How does a small protein grip a surface that combines oily aromatic rings, charged side chains and a strand with backbone hydrogen bonds to offer? That is the problem posed by this site on UPF0225 protein BIY45_12090 from Pseudomonadota.

Target sequence, possibly one domain of the protein: MSPSDPCPCGLPHPYAACCGRFHAGEAAPDAEALMRSRYSAYVKQLPEYLLASWHPDTRPETLSLDEPAGQRTRWLGLTVHEHSKGDPDHAQVRFTARYRIGGGSAVKMQEHSRFVRLDGRWFYLDAFP

Starting minibinder, 63 residues: QKEIDLEGFSFHMFPTMLKYRKKISENPGKKEKFLKELKEELKKLNPKVYKEIFEEHHLPILQ

Backbone model:
């Protein structure tokens, strides 16, 4: 993983100066930054970061990003549509992520996500249905 | 030809999908059993997504 590569999250910055900071331990300053960093963690295959940034109440027990032969995930992009804040400790982000697995069709996933701040750090809570 | 829109599917469901991707990879002979289990688990998370994912759209993990 090269720190000078463009950040997968779509912002016009090198990874090391963008989501790489959060992957190295810096707290994301808001929910959008956290959400972008979580997308980048899927791209960079950082399951520990994904688990650590999941809210404790919704965090899965385990997460493996291992890819079976012939089923490699190719992430195609992230578009953030809206970042809404309720109170200082709650926020929402609406976005689209695109990907493809193996030789399969491109998949569009639209999500309206909730985020909660606990003790100064943002966590992914869940998505609206 | 066209991109698949997985309405109602979210990153919240991704650990469940990846769990079953691994199960199917390790035991391909039980693929249909694991797909049934996956459908039931995703239905608990969002009943709307069951129809979109399994009846009208291909799941990426299953291709």
């Amino acid at each position: 993983m090269s720190p000078s590569d463009p950040c997968p999250c779509g912002l016009p910055h090198p990874y090391a100066a963008c989501c790489g900071r959060f992957h190295a331990g810096e707290a994301a300053p808001d929910a959008e930054a956290l959400m972008r960093s979580r997308y980048s963690a899927y791209v960079k295959q950082l399951p520990e970061y994904l688990l650590a940034s999941w809210h404790p109440d919704t965090r899965p027990e385990t997460l493996s990003l291992d890819e079976p032969a012939g089923q490699r995930t190719r992430w195609l992009g992230l578009t953030v549509h809206e970042h809404s804040k309720g109170d200082p400790d709650h926020a929402q982000v609406r976005f689209t992520a695109r990907y493809r697995i193996g030789g399969g069709s491109a998949v569009k996933m639209q999500e309206h996500s909730r985020f909660v701040r606990l003790d100064g750090r943002w966590f992914y809570l869940d998505a609206f249905p | 030809q066209k991109e698949i829109d997985l309405e109602g599917f979210s990153f919240h469901m991704f650990p469940t999908m990846l769990k079953y991707r691994k199960k199917i990879s390790e035991n391909p002979g039980k693929k249909e059993k694991f797909l049934k289990e996956l459908k039931e688990e995703l239905k608990k998370l969002n009943p709307k997504v069951y129809k979109e994912i399994f009846e009208e759209h291909h799941l990426p993990i299953l291709q």

All structures and outcomes here are computed, and none has been checked by experiment. Each round makes swaps in the parent sequence, the best binder so far, and only a predicted gain carries them forward. Residues belong to the binder unless marked as the target's.

## Round 1

Problem: What follows from Phe11Tyr/His12Asn/Asn46Val, in the first helix and a loop?

Solution: A predicted loss. In the parent sequence, Phe11 nestles among target Tyr42, Trp75 and Phe95, His12 meets target Tyr124, and Asn46 touches target Pro129. The variant cannot be placed reliably, so its contacts offer no explanation.

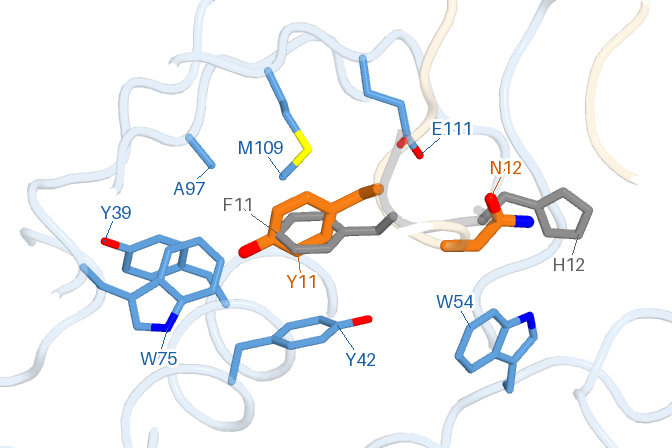
Phe11Tyr/His12Asn, with old side chains gray, new ones orange, and target residues including Tyr42, Trp54 and Trp75 blue. These views use one predicted model apiece and draw its polar contacts as dashes; the text goes by what most predictions agree on, which may be fewer bonds.

## Round 2

Problem: How does the first helix take Phe11Tyr/Phe14Ile?

Solution: With a large predicted loss, and no dependable placement. Both original rings lie against target Tyr42 and Trp75. Adding a hydroxyl to one and replacing the other with a branched chain may spoil that aromatic fit.

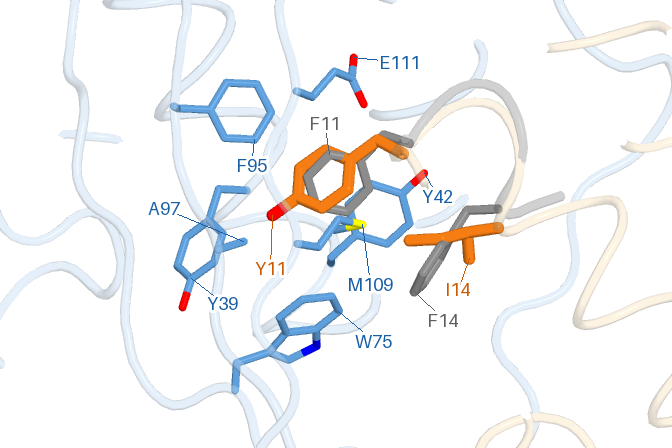
Phe11Tyr/Phe14Ile beside target Tyr42, Trp75 and Phe95.

## Round 3

Problem: What about Arg21His, further along that helix?

Solution: This is a predicted gain, and His21 enters the parent sequence. Arginine rests on target Pro68; histidine keeps that contact, reaches target Ile101 and hydrogen-bonds to target Gln71. A compact, largely neutral side chain may suit this patch better than a long cation.

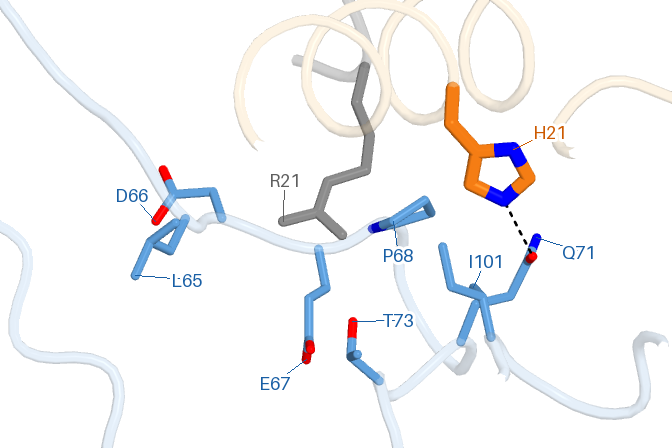
Arg21His near target Pro68, Gln71 and Ile101.

## Round 4

Problem: What does Phe9Asn/Phe11His/Phe14Ala do around the start of the first helix?

Solution: It brings a large predicted loss. Phe9 only grazes the target, whereas Phe11 and Phe14 sit among its aromatic rings. The variant's position is uncertain; losing hydrophobic bulk is a plausible cause, though no swap is isolated.

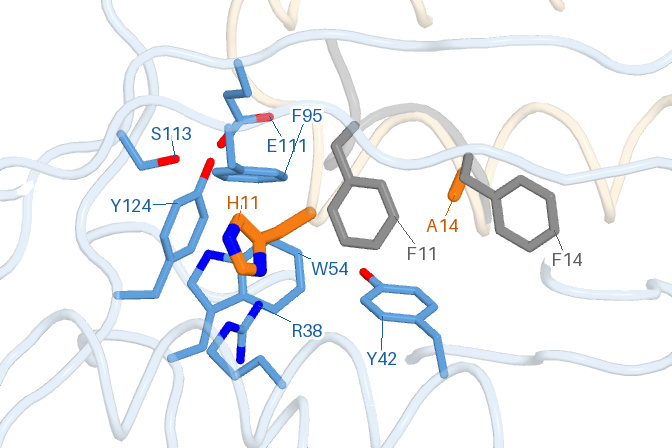
Phe11His/Phe14Ala laid onto the earlier pose, near target Tyr42, Trp54 and Phe95.

## Round 5

Problem: Where does Lys2Ser/Phe14Asn/Ile61Gln lead, altering both chain ends and the first helix?

Solution: To a large predicted loss, without a trustworthy arrangement of the complex. Lys2 is peripheral, but Phe14 and Ile61 both lean on target Tyr99. Polar amides probably replace these oily side chains poorly.

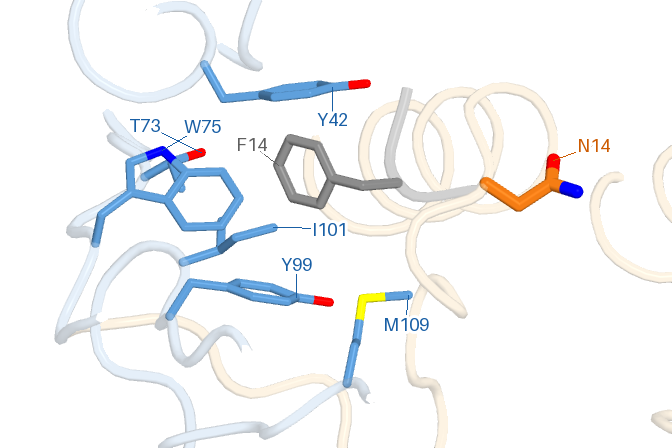
Phe14Asn laid onto the earlier pose, with target Tyr42, Trp75 and Tyr99.

## Round 6

Problem: How does Phe9Ala/Pro15Asp fare, in the first helix and the loop before it?

Solution: The pair earns a predicted gain and is kept. Unlike Phe9, Ala9 settles against target Met109 and forms a backbone hydrogen bond with target Gln110. Asp15 gives up proline's contact with target Leu65 but hydrogen-bonds to target Tyr42. Either new bond could contribute.

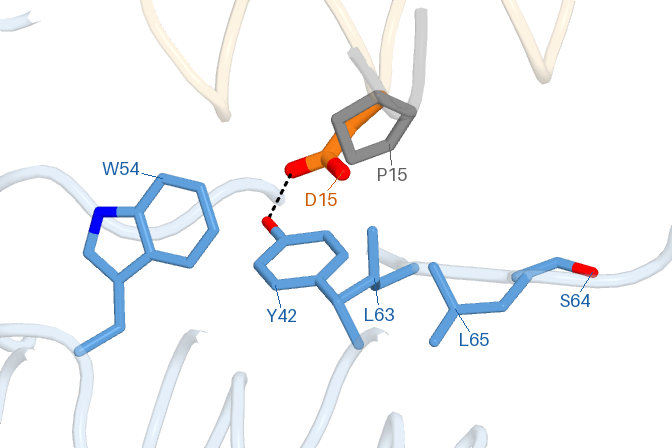
Pro15Asp with target Tyr42, Leu63 and Leu65.

## Round 7

Problem: What comes of His12Arg/His21Met, both in the first helix?

Solution: The prediction is essentially unchanged, so the parent sequence stays. Arg12 retains target Trp54 and adds target Pro60, while Met21 adds target Ile101. More contact does not automatically make a better design.

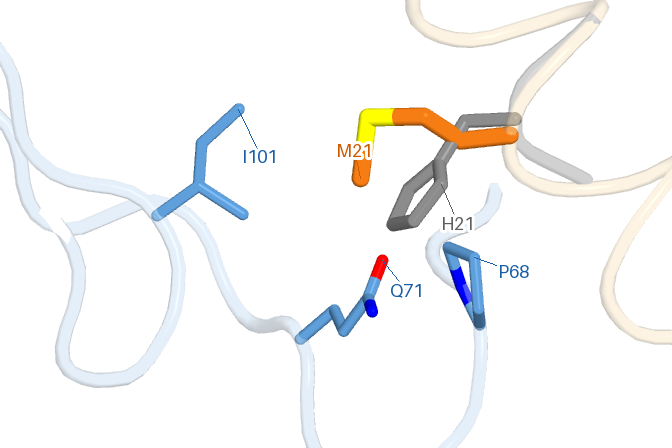
His21Met facing target Pro68, Gln71 and Ile101.

## Round 8

Problem: And His21Met alone?

Solution: A predicted tie. Methionine preserves histidine's contacts with target Pro68 and Gln71 and extends to target Ile101, while Asp15 packs less against target Tyr42. The patch seems to accept either side chain.

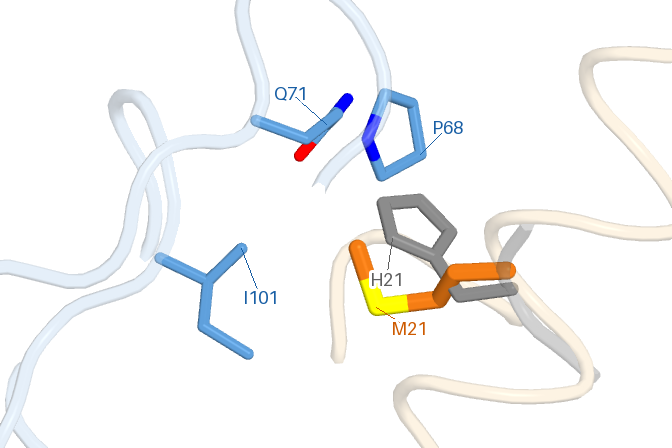
His21Met with target Pro68, Gln71 and Ile101.

## Round 9

Problem: What happens with Glu3Arg, just before the binder's strand?

Solution: A loss is predicted. Glu3 forms a salt bridge with target Arg98 and lies against target Lys108; arginine merely brushes target Ala106. Reversing the charge between two cations likely turns attraction into repulsion.

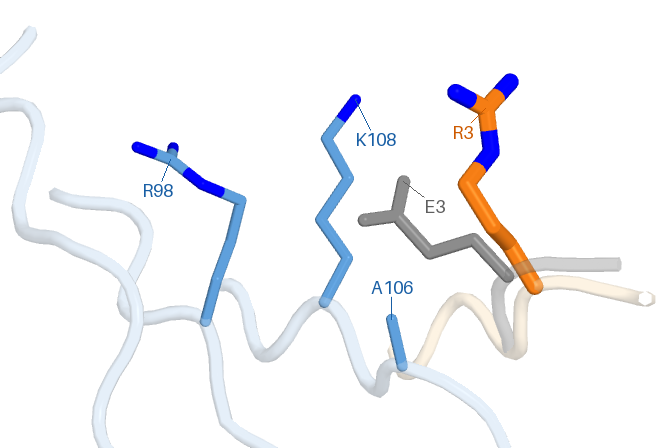
Glu3Arg beside target Arg98, Ala106 and Lys108.

## Round 10

Problem: How does the first helix respond to Met17Leu/Ser25Ala?

Solution: The result is a predicted loss. Position 17 skims target Tyr99 and position 25 touches target Pro68, both before and after. His12 slips off target Trp54, but the swapped residues' own contacts do not explain the result.

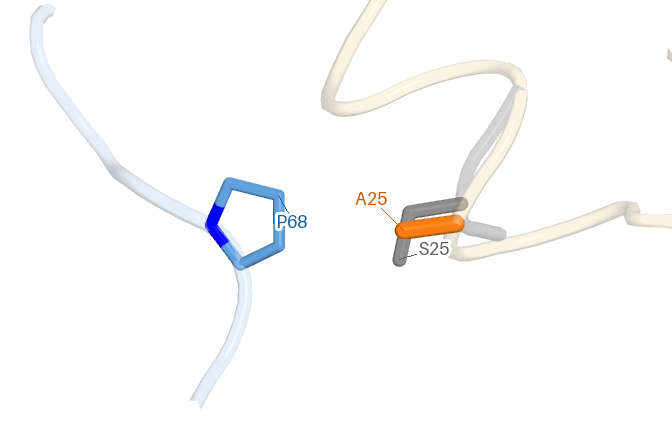
Ser25Ala next to target Pro68.

## Round 11

Problem: What does His12Asn do by itself, early in that helix?

Solution: It gives a predicted loss. Histidine rests against target Trp54, which asparagine hardly reaches, and neighbouring Phe11 loses target Tyr39. The small amide probably offers the indole ring too little surface.

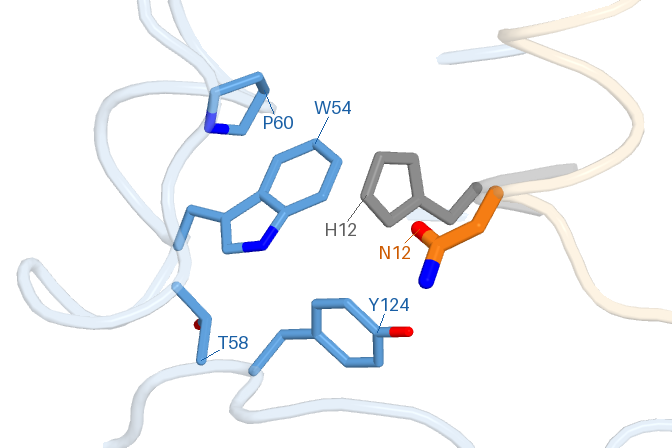
His12Asn near target Trp54, Pro60 and Tyr124.

## Round 12

Problem: What of His12Arg/His21Met/Glu56Ala, spanning the first and third helices?

Solution: A gain is predicted, and all three swaps join the parent sequence. Arg12 and Met21 repeat their contacts from round 7, so the difference points to Glu56Ala, at least in their company. Glu56 has no stable partner, and Ala56 only grazes target Ser105 and Val107. Its neighbour His57, however, now hydrogen-bonds to target Tyr99 and, backbone to backbone, to target Ser105. Removing the carboxylate may let this helix end approach more closely.

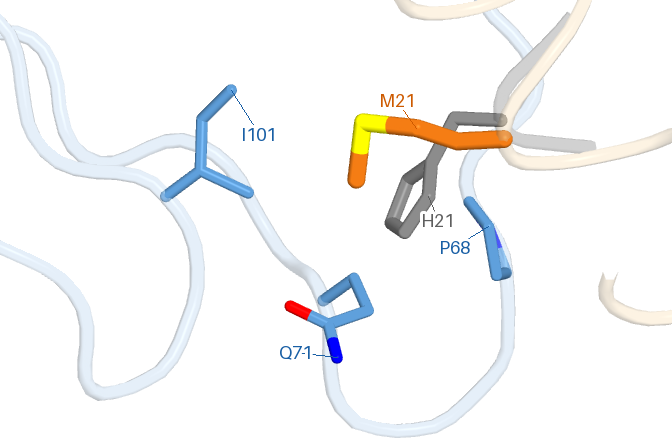
His21Met among target Pro68, Gln71 and Ile101.

## Round 13

Problem: How does Glu3Tyr/Ala9Lys turn out, on either side of the strand?

Solution: As a large predicted loss. Tyr3 still lies along the target strand but forfeits the salt bridge to target Arg98. Lys9 bonds to the backbone of target Ala127, while positions 8 and 9 lose their backbone bonds to target Gln110. Both disruptions may matter.

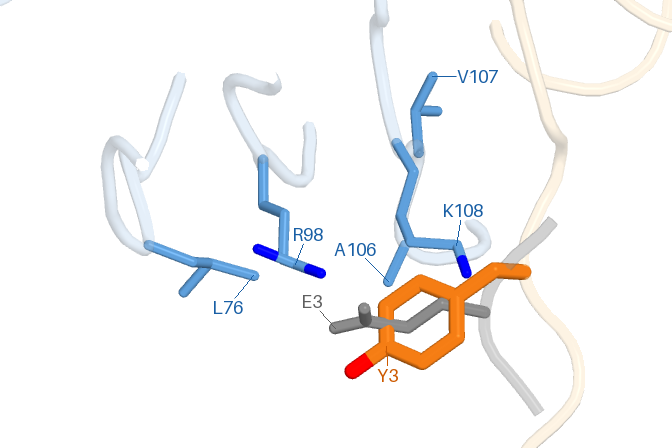
Glu3Tyr with target Arg98, Val107 and Lys108.

## Round 14

Problem: What follows Asp5Ala/Phe14Val/Leu59Gln, in the strand, first helix and tail?

Solution: The predicted loss is large. Val14 keeps target Trp75 and Tyr99 but, unlike phenylalanine, misses target Tyr42 and Thr73. Ala5 nearly lets go of target Lys108, as Gln59 does of target Ile101. Packing thins at all three positions, so the blame cannot be assigned.

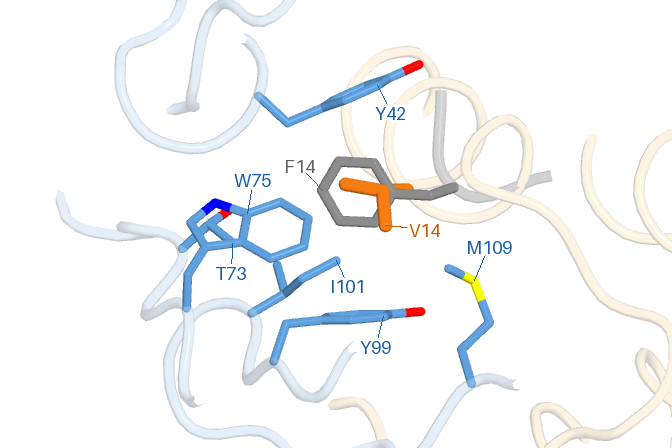
Phe14Val amid target Tyr42, Thr73, Trp75 and Tyr99.

## Round 15

Problem: What is the effect of Ser25Ala/Glu52Lys, in the first and third helices?

Solution: Neither gain nor loss is predicted. Alanine touches target Pro68 as serine does, although Met21 loses that contact. Position 52 has no lasting target partner with either charge.

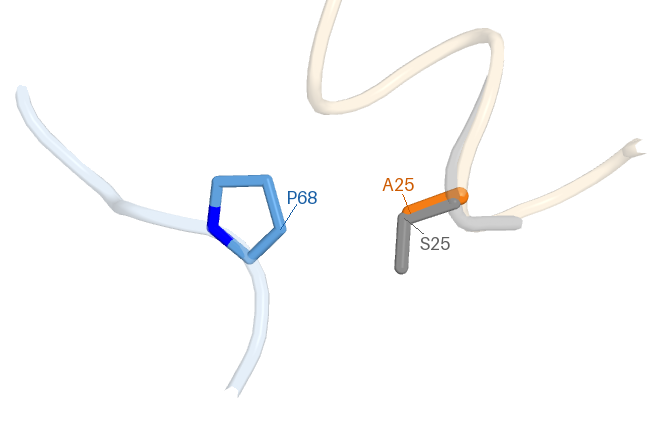
Ser25Ala beside target Pro68.

## Round 16

Problem: How about Ser25Ala/Lys33Glu, in the first and second helices?

Solution: The prediction holds level. Ala25 again meets target Pro68, and position 33 stays outside the interface. Serine's hydroxyl looks dispensable, which casts suspicion on Met17Leu in round 10, although the parent sequence differs.

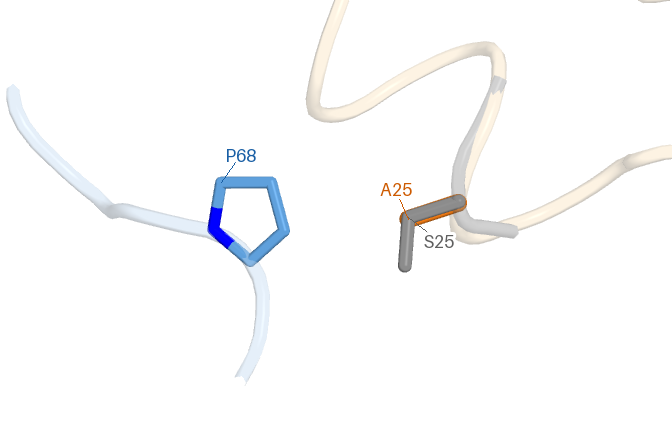
Ser25Ala and target Pro68.

## Round 17

Problem: What does Glu52Lys do alone?

Solution: It leaves the prediction about where it is. Neither side chain steadily engages the target, which probably explains why charge reversal is tolerated here and costly at position 3.

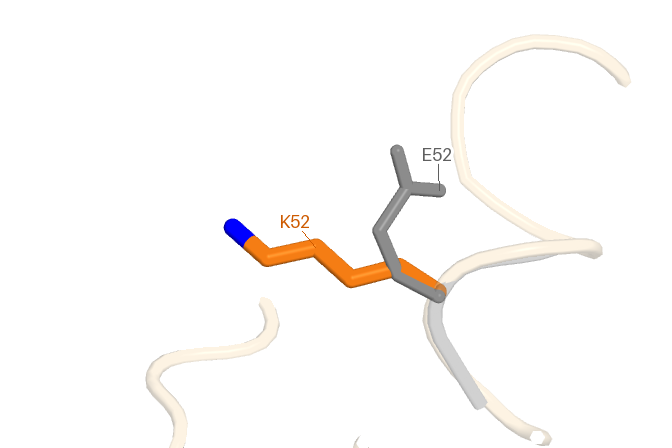
Glu52Lys, with no target residue near enough to draw.

## Round 18

Problem: Where does Glu7Asn/Met17Trp/His57Trp lead, across the strand and the first and third helices?

Solution: A large predicted loss follows. Asn7 still touches target Gln110, and Trp17 presses on target Ile101, which methionine only skims. Trp57 keeps the hydrogen bond to target Tyr99, but it and His58 lose their bonds to target Ser105. The bulky indoles may displace the binder's tail.

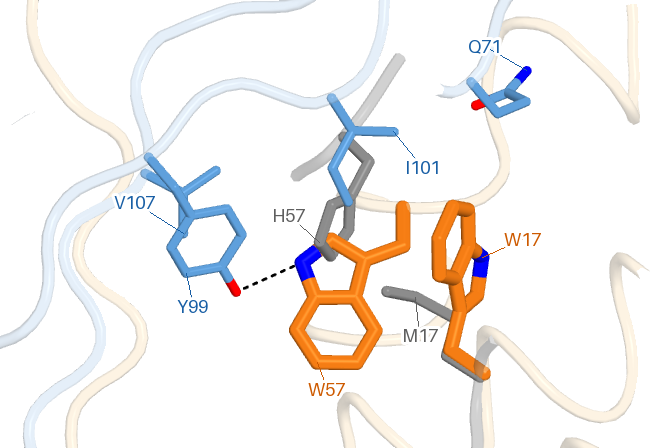
Met17Trp/His57Trp, with the old binder laid onto the new pose, near target Tyr99, Ile101 and Val107.

## Round 19

Problem: How does Phe11Trp/Arg12Gln fare in the first helix?

Solution: It yields a predicted loss. Trp11 stays in the aromatic pocket, trading target Ala97 for target Tyr124, while Gln12 abandons arginine's contacts with target Trp54 and Pro60. An oversized ring, the lost packing, or both could be responsible.

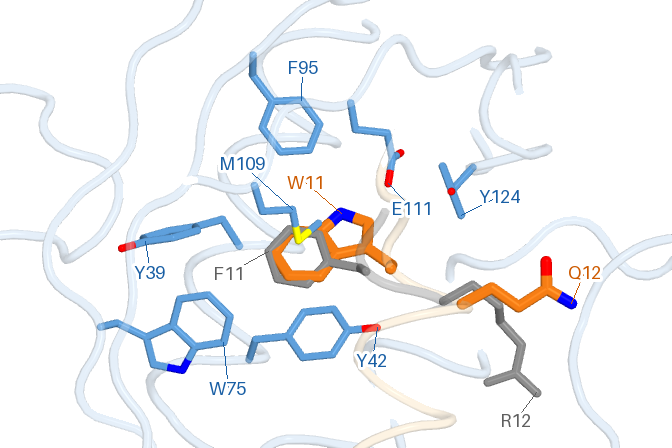
Phe11Trp/Arg12Gln with target Tyr42, Trp75, Phe95 and Tyr124.

## What this target wants

The best design comes from round 12. It carries Phe9Ala/His12Arg/Pro15Asp/Arg21Met/Glu56Ala, a large predicted gain over the start.

Final sequence: QKEIDLEGASFRMFDTMLKYMKKISENPGKKEKFLKELKEELKKLNPKVYKEIFEAHHLPILQ

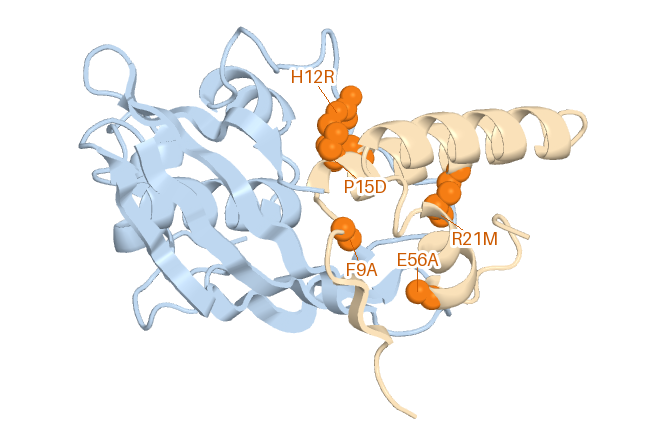
The final complex, with the target pale blue, the binder pale orange and side chains that differ from the start as orange spheres.

The predictions favor phenylalanines at binder positions 11 and 14, set against the target's aromatic cluster around Tyr42 and Trp75. Every variant replacing either ring loses, though always with other swaps present. Alongside them, the binder's strand and following loop pair with the backbone of target Lys108 and Gln110, and an acid at position 3 meets target Arg98.

Around this core, the predictions prefer small Ala9 together with hydrogen-bonding Asp15, histidine or arginine at 12 to cover target Trp54, and histidine or methionine at 21 near target Pro68. Alanine at 56 appears to help His57 engage target Tyr99 and Ser105, while positions 33 and 52 tolerate either charge.

They argue against a positive charge at 3 and amides at 12 and, less certainly because the swaps come in groups, against lysine at 9, smaller side chains at 14, polar replacements for Leu59 and Ile61, and tryptophans at 17 and 57.